The target was a DUF6922 domain-containing protein from Flavobacteriaceae.

Target sequence: MSKKKLHENHLNPTTFWDVDLNLLDSSKDRDFIIVRVLERGTDAEIQYIETAYSQQEIIASLESTKGVSKKTLNFYKTISL

Its largely helical site combined an acidic patch (Glu39, Asp43 and Glu50) with a stretch from Lys71 to Leu81 that included the hydrophobic Phe75 and Ile79. A 70-residue minibinder faced it with its second and third helices.

Starting binder: PSLLERKLRKLMKIKKLESEDWKPKINAAYRRIRKIEKEGGKERAIKLAIDIIILLGPDFSEKQLEEIFN

Here is the predicted structure of the unmutated complex.
């Protein structure tokens, strides 16, 4: 099954209004997808991210992305233990 | 939901910590607490509940929260 089909079922165009979801690559665009969902996503999208990526990958993406709020980063670090 | 989760949810409501833009993140915390409790880590789950409340900003001491959640 293609990666395109998997995230099309789980991600909403309203969360990703500025790109074409069909063109996102879950590997190449990983940091963008993770951070956008954790900052702006629905509960269902956050659940998907938690199943699709490890907690270490999620924290790494948050730490490596400029503009992530300290509150968001600290909150997710806290719940990831 | 467990007694710990019910206490945490009540405190979140009383202190108005579940803003609309934060609700999905707070729901992730509830899911994490449930998972820890299912794995038998009750002490870890209580610690997590305390840490979440302190991070979100109300004027509780860690000792007060330990009394609430234990």
């Amino acid at each position: 099954m293609s990666k395109k089909k998997l995230h099309e079922n789980h991600l909403n165009p309203t969360t990703f209004w500025d790109v074409d979801l069909n063109l996102l690559d879950s590997s190449k665009d990983r940091d963008f997808i993770i951070v956008r969902v954790l900052e702006r996503g629905t509960d269902a999208e956050i659940q998907y991210i938690e199943t699709a990526y490890s907690q270490q990958e999620i924290i790494a993406s948050l730490e490596s992305t400029k503009g992530v709020s300290k509150k968001t980063l600290n909150f997710y670090k806290t719940i990831s233990l | 939901p467990s007694l710990l989760e019910r206490k945490l949810r009540k405190l979140m409501k009383i202190k108005k910590l579940e803003s609309e833009d934060w609700k999905p993140k707070i729901n992730a915390a509830y899911r994490r607490i449930r998972k820890i409790e299912k794995e038998g880590g009750k002490e870890r789950a209580i610690k997590l509940a305390i840490d979440i409340i302190i991070l979100l900003g109300p004027d509780f001491s860690e000792k007060q929260l330990e009394e609430i959640f234990n």

Nothing was measured experimentally; all structures and binding effects were predicted by computation. Residues below belong to the binder unless assigned to the target.

## Variant 1

Asn27→Tyr and Ala28→Trp changed helix 2, where Asn27 lay against target Asp43 and Ala28 grazed target Ile46, Glu50 and Ile79. The pair was predicted to be harmful. Trp28 nestled among target Leu38, Ile46, Phe75, Tyr76 and Ile79 and hydrogen-bonded to target Glu50, while Tyr27 scarcely reached target Asp43. Ile52 shifted from target Ile79 to Phe75, suggesting that the added bulk disturbed neighbouring packing.

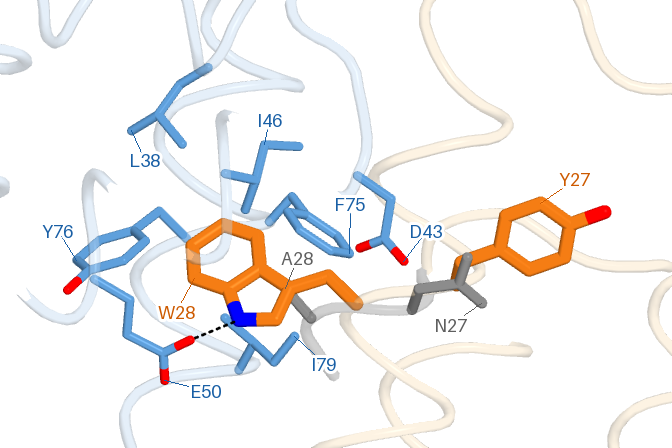
Ala28→Trp and Asn27→Tyr, with old side chains gray, new ones orange, and target residues including Asp43, Glu50 and Phe75 blue. In every panel, a dashed line is a polar contact in that particular model; the text goes by what most predictions agree on, which may be fewer bonds.

## Variant 2

In helix 3, Arg44→Gln replaced a hydrogen-bond donor to the target's Leu81 backbone, and Ile52→Phe enlarged a residue resting on target Ile79. Affinity was expected to fall sharply. No reliable complex emerged; perhaps the ring did not fit where isoleucine had.

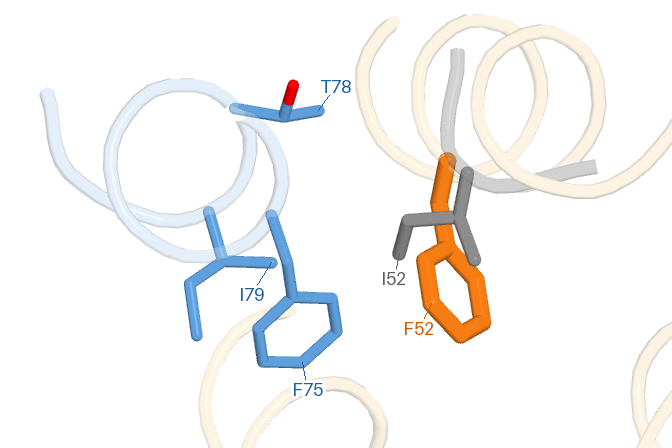
Ile52→Phe beside target Phe75, Thr78 and Ile79.

## Variant 3

Arg31→Lys altered the helix 2 residue salt-bridging target Asp43 and Glu50, and Leu56→His a helix 3 contact with target Phe75. The prediction was strongly harmful, with no dependable binding arrangement. Lysine may span two carboxylates less well than arginine, and histidine offers less hydrophobic surface than leucine.

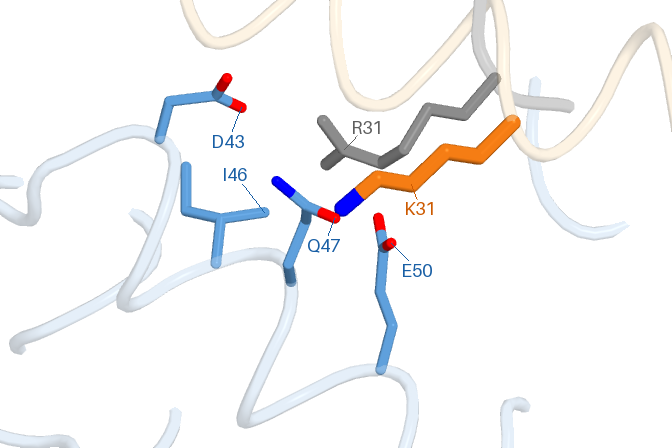
Arg31→Lys, overlaid on the earlier pose, with target Asp43, Gln47 and Glu50.

## Variant 4

Arg32→Glu and Leu48→Glu introduced two acids. On helix 2, Arg32 had hydrogen-bonded to the target backbone at Ile79 and Leu81; on helix 3, Leu48 had covered target Thr78 and Ile79. The changes were expected to reduce affinity greatly, and the binder's placement became uncertain. Glutamate cannot donate those hydrogen bonds and suits hydrophobic surfaces poorly, so either could have contributed.

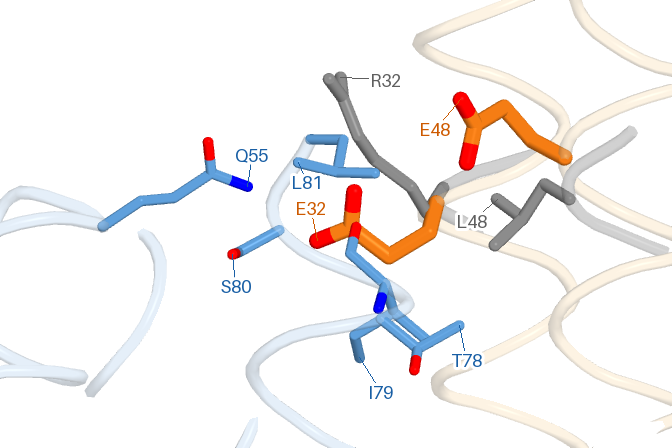
Arg32→Glu and Leu48→Glu, superimposed on the earlier pose, near target Thr78, Ile79 and Leu81.

## Variant 5

Lys25→Val, Ala28→Arg, Arg31→His and Arg32→Ser remade helix 2. Lys25 had bonded to the target's Leu38 backbone and leaned on its Phe75, while both arginines made the polar contacts described above. This set was predicted to be very harmful. No convincing complex formed, plausibly because three polar anchors were replaced at once.

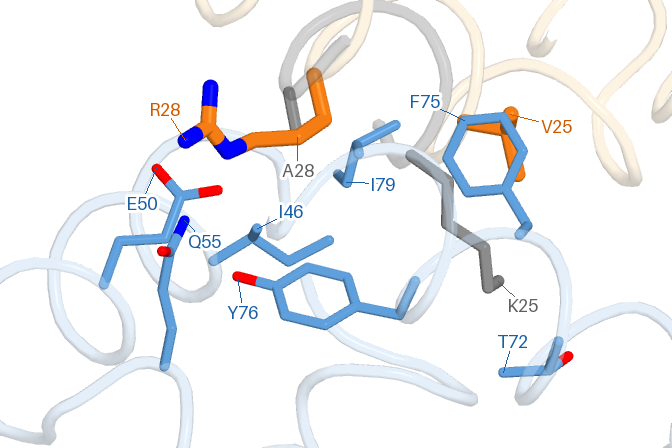
Ala28→Arg and Lys25→Val, overlaid on the earlier pose, with target Ile46, Glu50 and Phe75.

## Variant 6

Glu18→Asp shortened a loop residue without lasting target contact, and Leu55→Val a helix 3 residue touching target Asn74 and Phe75. Together they were predicted to be helpful, giving a new running best. Val55 kept both partners, Asp18 stayed unengaged, and Pro24 lost contact with target Thr42. The contacts did not explain the gain.

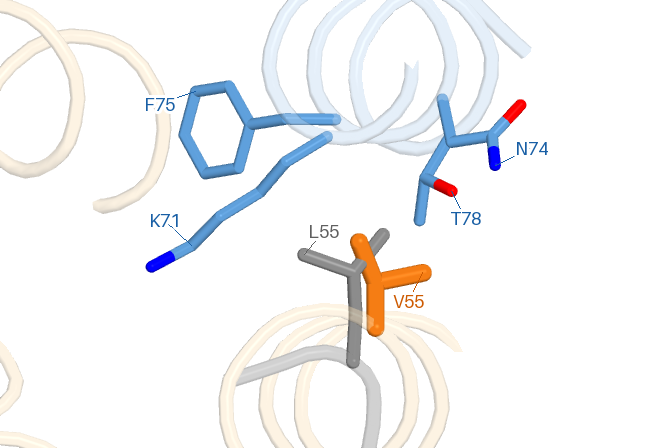
Leu55→Val beside target Asn74, Phe75 and Thr78.

## Variant 7

Ala28→Met came with Leu48→Phe, Asp51→Ala and Val55→Ala. Ala28 had only brushed the target, as helix 3's Asp51 had at target Thr78, while Leu48 and Val55 sat against the target's Phe75 helix. Reduced affinity was expected. Met28 reached target Phe75, Tyr76 and Ile79, but Phe48 lost target Thr78, Ala55 lost target Phe75, and Arg31 lost its bridge to target Glu50. The losses probably outweighed the new packing.

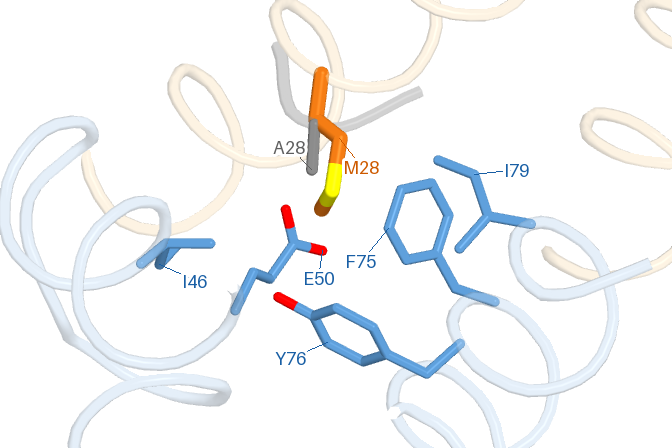
Ala28→Met among target Phe75, Tyr76 and Ile79.

## Variant 8

Ala28→Thr and Arg31→Glu changed the lightly engaged alanine and the arginine bridging target Asp43 and Glu50. They were predicted to be harmful. Thr28 hydrogen-bonded to target Glu50, but Glu31 merely skimmed target Gln47. Trading two salt bridges for a negative charge near acids was the likely cost.

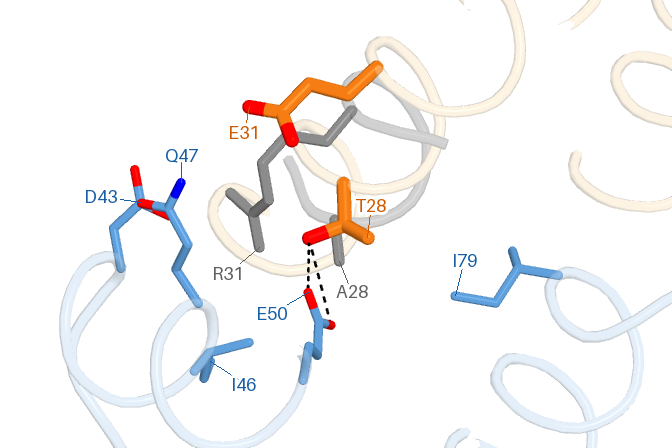
Arg31→Glu and Ala28→Thr facing target Asp43, Gln47 and Glu50.

## Variant 9

Asp51→Val and Leu56→His replaced residues making only light contact in the running best, the first with target Thr78 and the second with target Lys71 and Phe75. A large drop in affinity was expected, and no trustworthy pose was found. Leu56 may have mattered more than its contacts suggested, perhaps by supporting the binder's fold.

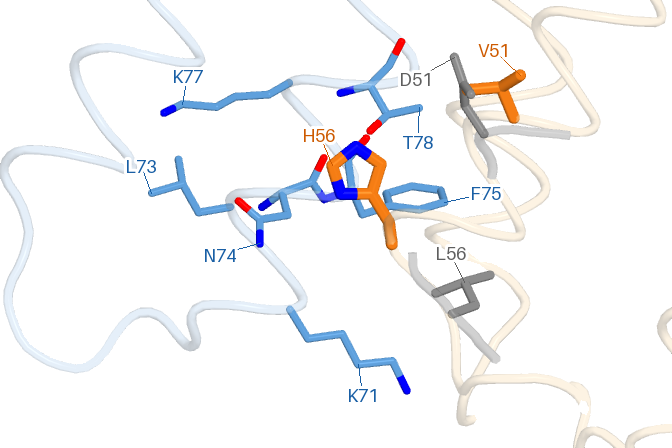
Leu56→His and Asp51→Val, placed on the earlier pose, near target Lys71, Phe75 and Thr78.

## Variant 10

Arg44→Pro changed a residue by then only grazing target Leu81, and Val55→Arg one seated on target Asn74 and Phe75. The combination was predicted to be severely harmful, leaving the docking unresolved. Proline could have disrupted helix 3, and arginine may have been too large or polar for valine's place.

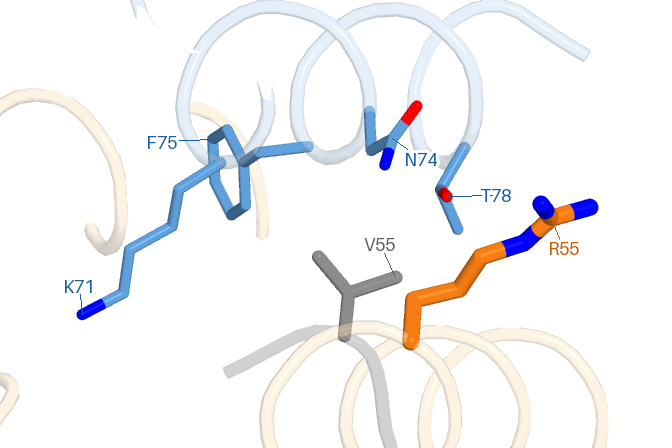
Val55→Arg near target Lys71, Asn74 and Phe75.

## Variant 11

Ala29→Tyr enlarged a helix 2 residue lying against target Phe75, while Leu56→Ile reshaped one brushing the same ring. These changes were expected to reduce affinity markedly. There was no credible complex to inspect, but tyrosine plausibly crowded the space that target Phe75 needed.

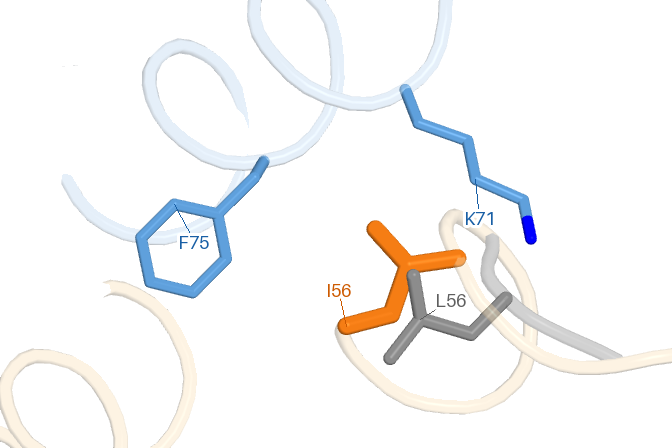
Leu56→Ile beside target Lys71 and Phe75.

## Variant 12

Arg32→Lys altered the residue that touched target Ile79 and Leu81 and bonded to their backbone; Gln64→Glu, in helix 4, involved no persistent target contact. Expected to enhance affinity, both entered the running best. Lys32 retained only packing against target Ile79, Leu48 lost that same partner, and Glu64 remained unengaged. These thinner contacts left the improvement unexplained.

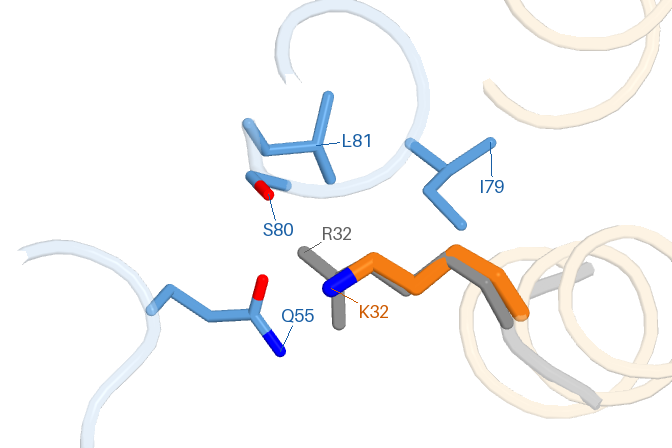
Arg32→Lys near target Ile79, Ser80 and Leu81.

## Variant 13

Lys25→Tyr replaced the lysine bonded to the target's Leu38 backbone and lying along its Phe75 and Tyr76; Ile52→Val trimmed a contact with target Ile79. The predicted effect was highly harmful, and the binder could not be placed reliably. Losing the lysine's amine, or some hydrophobic reach at position 52, might have been responsible.

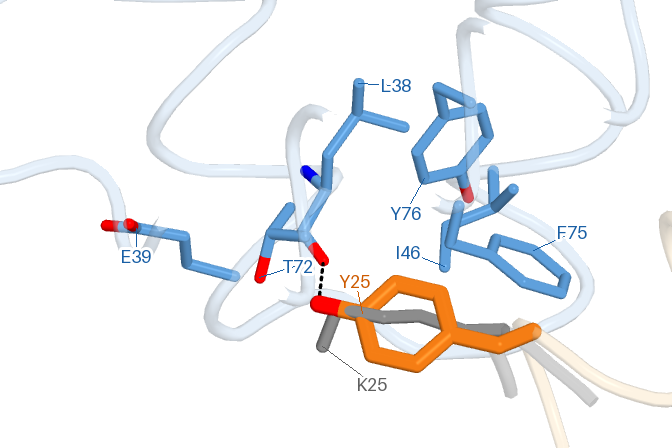
Lys25→Tyr among target Leu38, Glu39, Phe75 and Tyr76.

## Variant 14

Arg31→Gln neutralised the partner of target Asp43 and Glu50, and Asp51→Glu lengthened a residue just reaching target Thr78. Lower affinity was expected. Glu51 settled against target Thr78 and Ala28 against target Asp43 and Ile46, but Gln31 kept only target Gln47. The extra packing apparently could not replace the salt bridges.

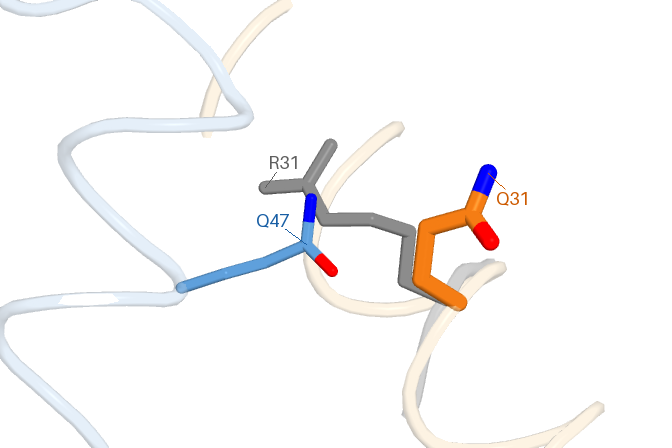
Arg31→Gln beside target Gln47, with the old binder overlaid on the new pose.

## Variant 15

Asn27→Lys and Ala28→Tyr changed the asparagine on target Asp43 and the alanine skirting target Ile46, Glu50 and Ile79. This pairing was predicted to be harmful. Lys27 kept its partner, while Tyr28 pressed against all three of its neighbours and hydrogen-bonded to target Glu50. That acid then paired with Lys32 instead of Arg31, suggesting that the ring interfered with a useful salt bridge.

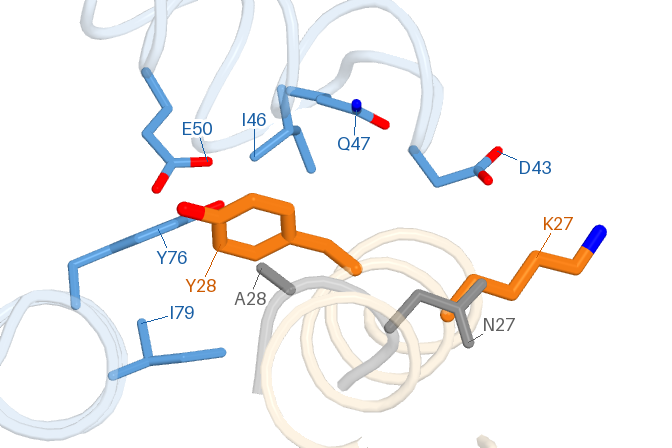
Ala28→Tyr and Asn27→Lys with target Asp43, Ile46, Glu50 and Ile79.

## Variant 16

Asp51→His altered the faint contact with target Thr78, and Val55→Leu restored the original residue over target Asn74 and Phe75. The two were expected to reduce affinity. Both kept their contacts, and Leu48 regained target Ile79, so the interface offered no clear cause. Alongside variant 6, the result suggested a preference for valine, although neither isolated it.

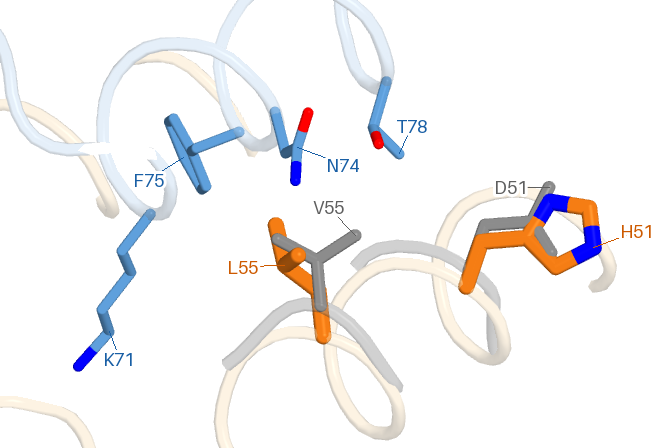
Val55→Leu and Asp51→His beside target Asn74, Phe75 and Thr78.

## Variant 17

Ile26→Lys, Lys32→Leu and Ile36→Thr in helix 2 accompanied Leu56→Arg. Ile26 and Leu56 had bordered target Phe75, Lys32 had rested on target Ile79, and Ile36 had no stable target partner. The set was predicted to be very harmful and yielded no well-defined complex. Two new charges around the target's phenyl ring may have spoiled its hydrophobic surroundings.

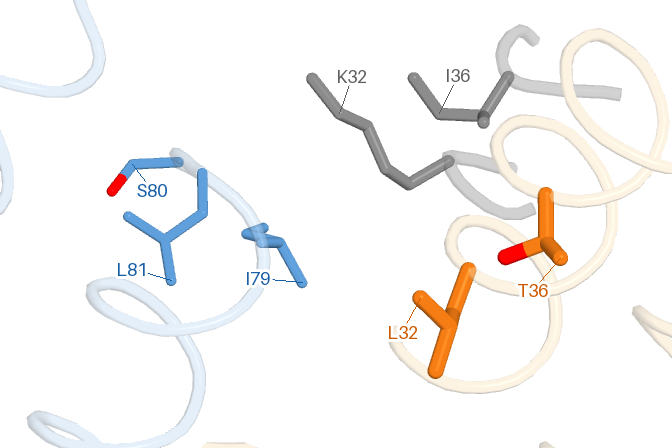
Lys32→Leu and Ile36→Thr with target Ile79, Ser80 and Leu81.

## Variant 18

Lys15→Glu, at a helix 1 position without steady target contact, joined Ile26→Leu, Asn27→Ala and Ala29→Gly. Ile26 had grazed target Phe75, Ala29 had sat against it, and Asn27 had touched target Asp43. The four were predicted to be helpful and were kept. Leu26 and Ile52 now met target Phe75, which Gly29 only skimmed; Ala27 retained its partner and Glu15 gained none. Lys25 bonded to the target's Glu39 backbone, and Leu48 recovered target Ile79. Removing a methyl group may have let neighbours close around the ring, but no single change could be credited.

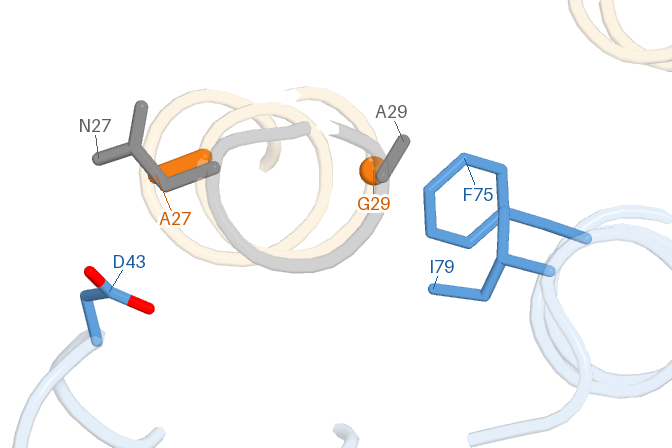
Ala29→Gly and Asn27→Ala near target Asp43, Phe75 and Ile79.

## The overall best design

Variant 18 was the overall best, with predicted binding far better than the starting design's. It carried Lys15→Glu, Glu18→Asp, Ile26→Leu, Asn27→Ala, Ala29→Gly, Arg32→Lys, Leu55→Val and Gln64→Glu.

Final binder: PSLLERKLRKLMKIEKLDSEDWKPKLAAGYRKIRKIEKEGGKERAIKLAIDIIIVLGPDFSEKELEEIFN

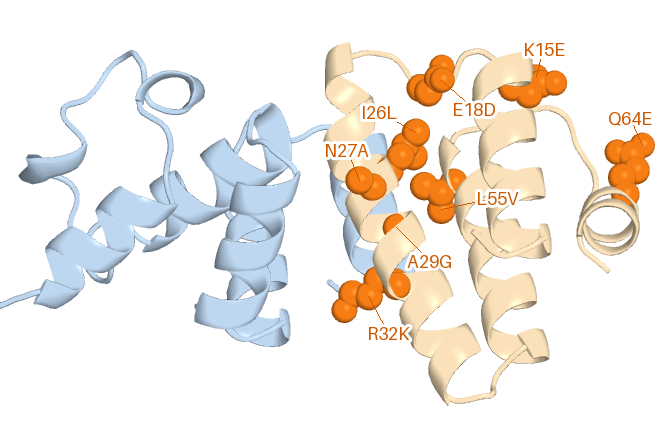
The final complex, with the target pale blue, the binder pale orange, and side chains differing from the start as orange spheres.

## What the predictions favored

Every variant combined changes, so preferences at single positions remained inferences. The predictions favored a hydrophobic surround for target Phe75 and Ile79, built from Trp22 (never varied), Leu26, Leu48, Ile52 and a compact Val55, with Leu56 against target Lys71 and small residues at positions 27 to 29.

They also favored long, positive side chains beside that patch. In the final model, Arg31 bridged target Asp43 and Glu50, Lys25 bonded to the target's Glu39 backbone, and Lys32 reached both target Glu50 and the target's Ser80 backbone.

The designs to avoid, by these predictions, were those that replaced Arg31, Lys25 or Leu56, removed the positive charge at position 32, put charges into the hydrophobic patch, or enlarged position 28 or 29, even when a larger residue at 28 made more contacts.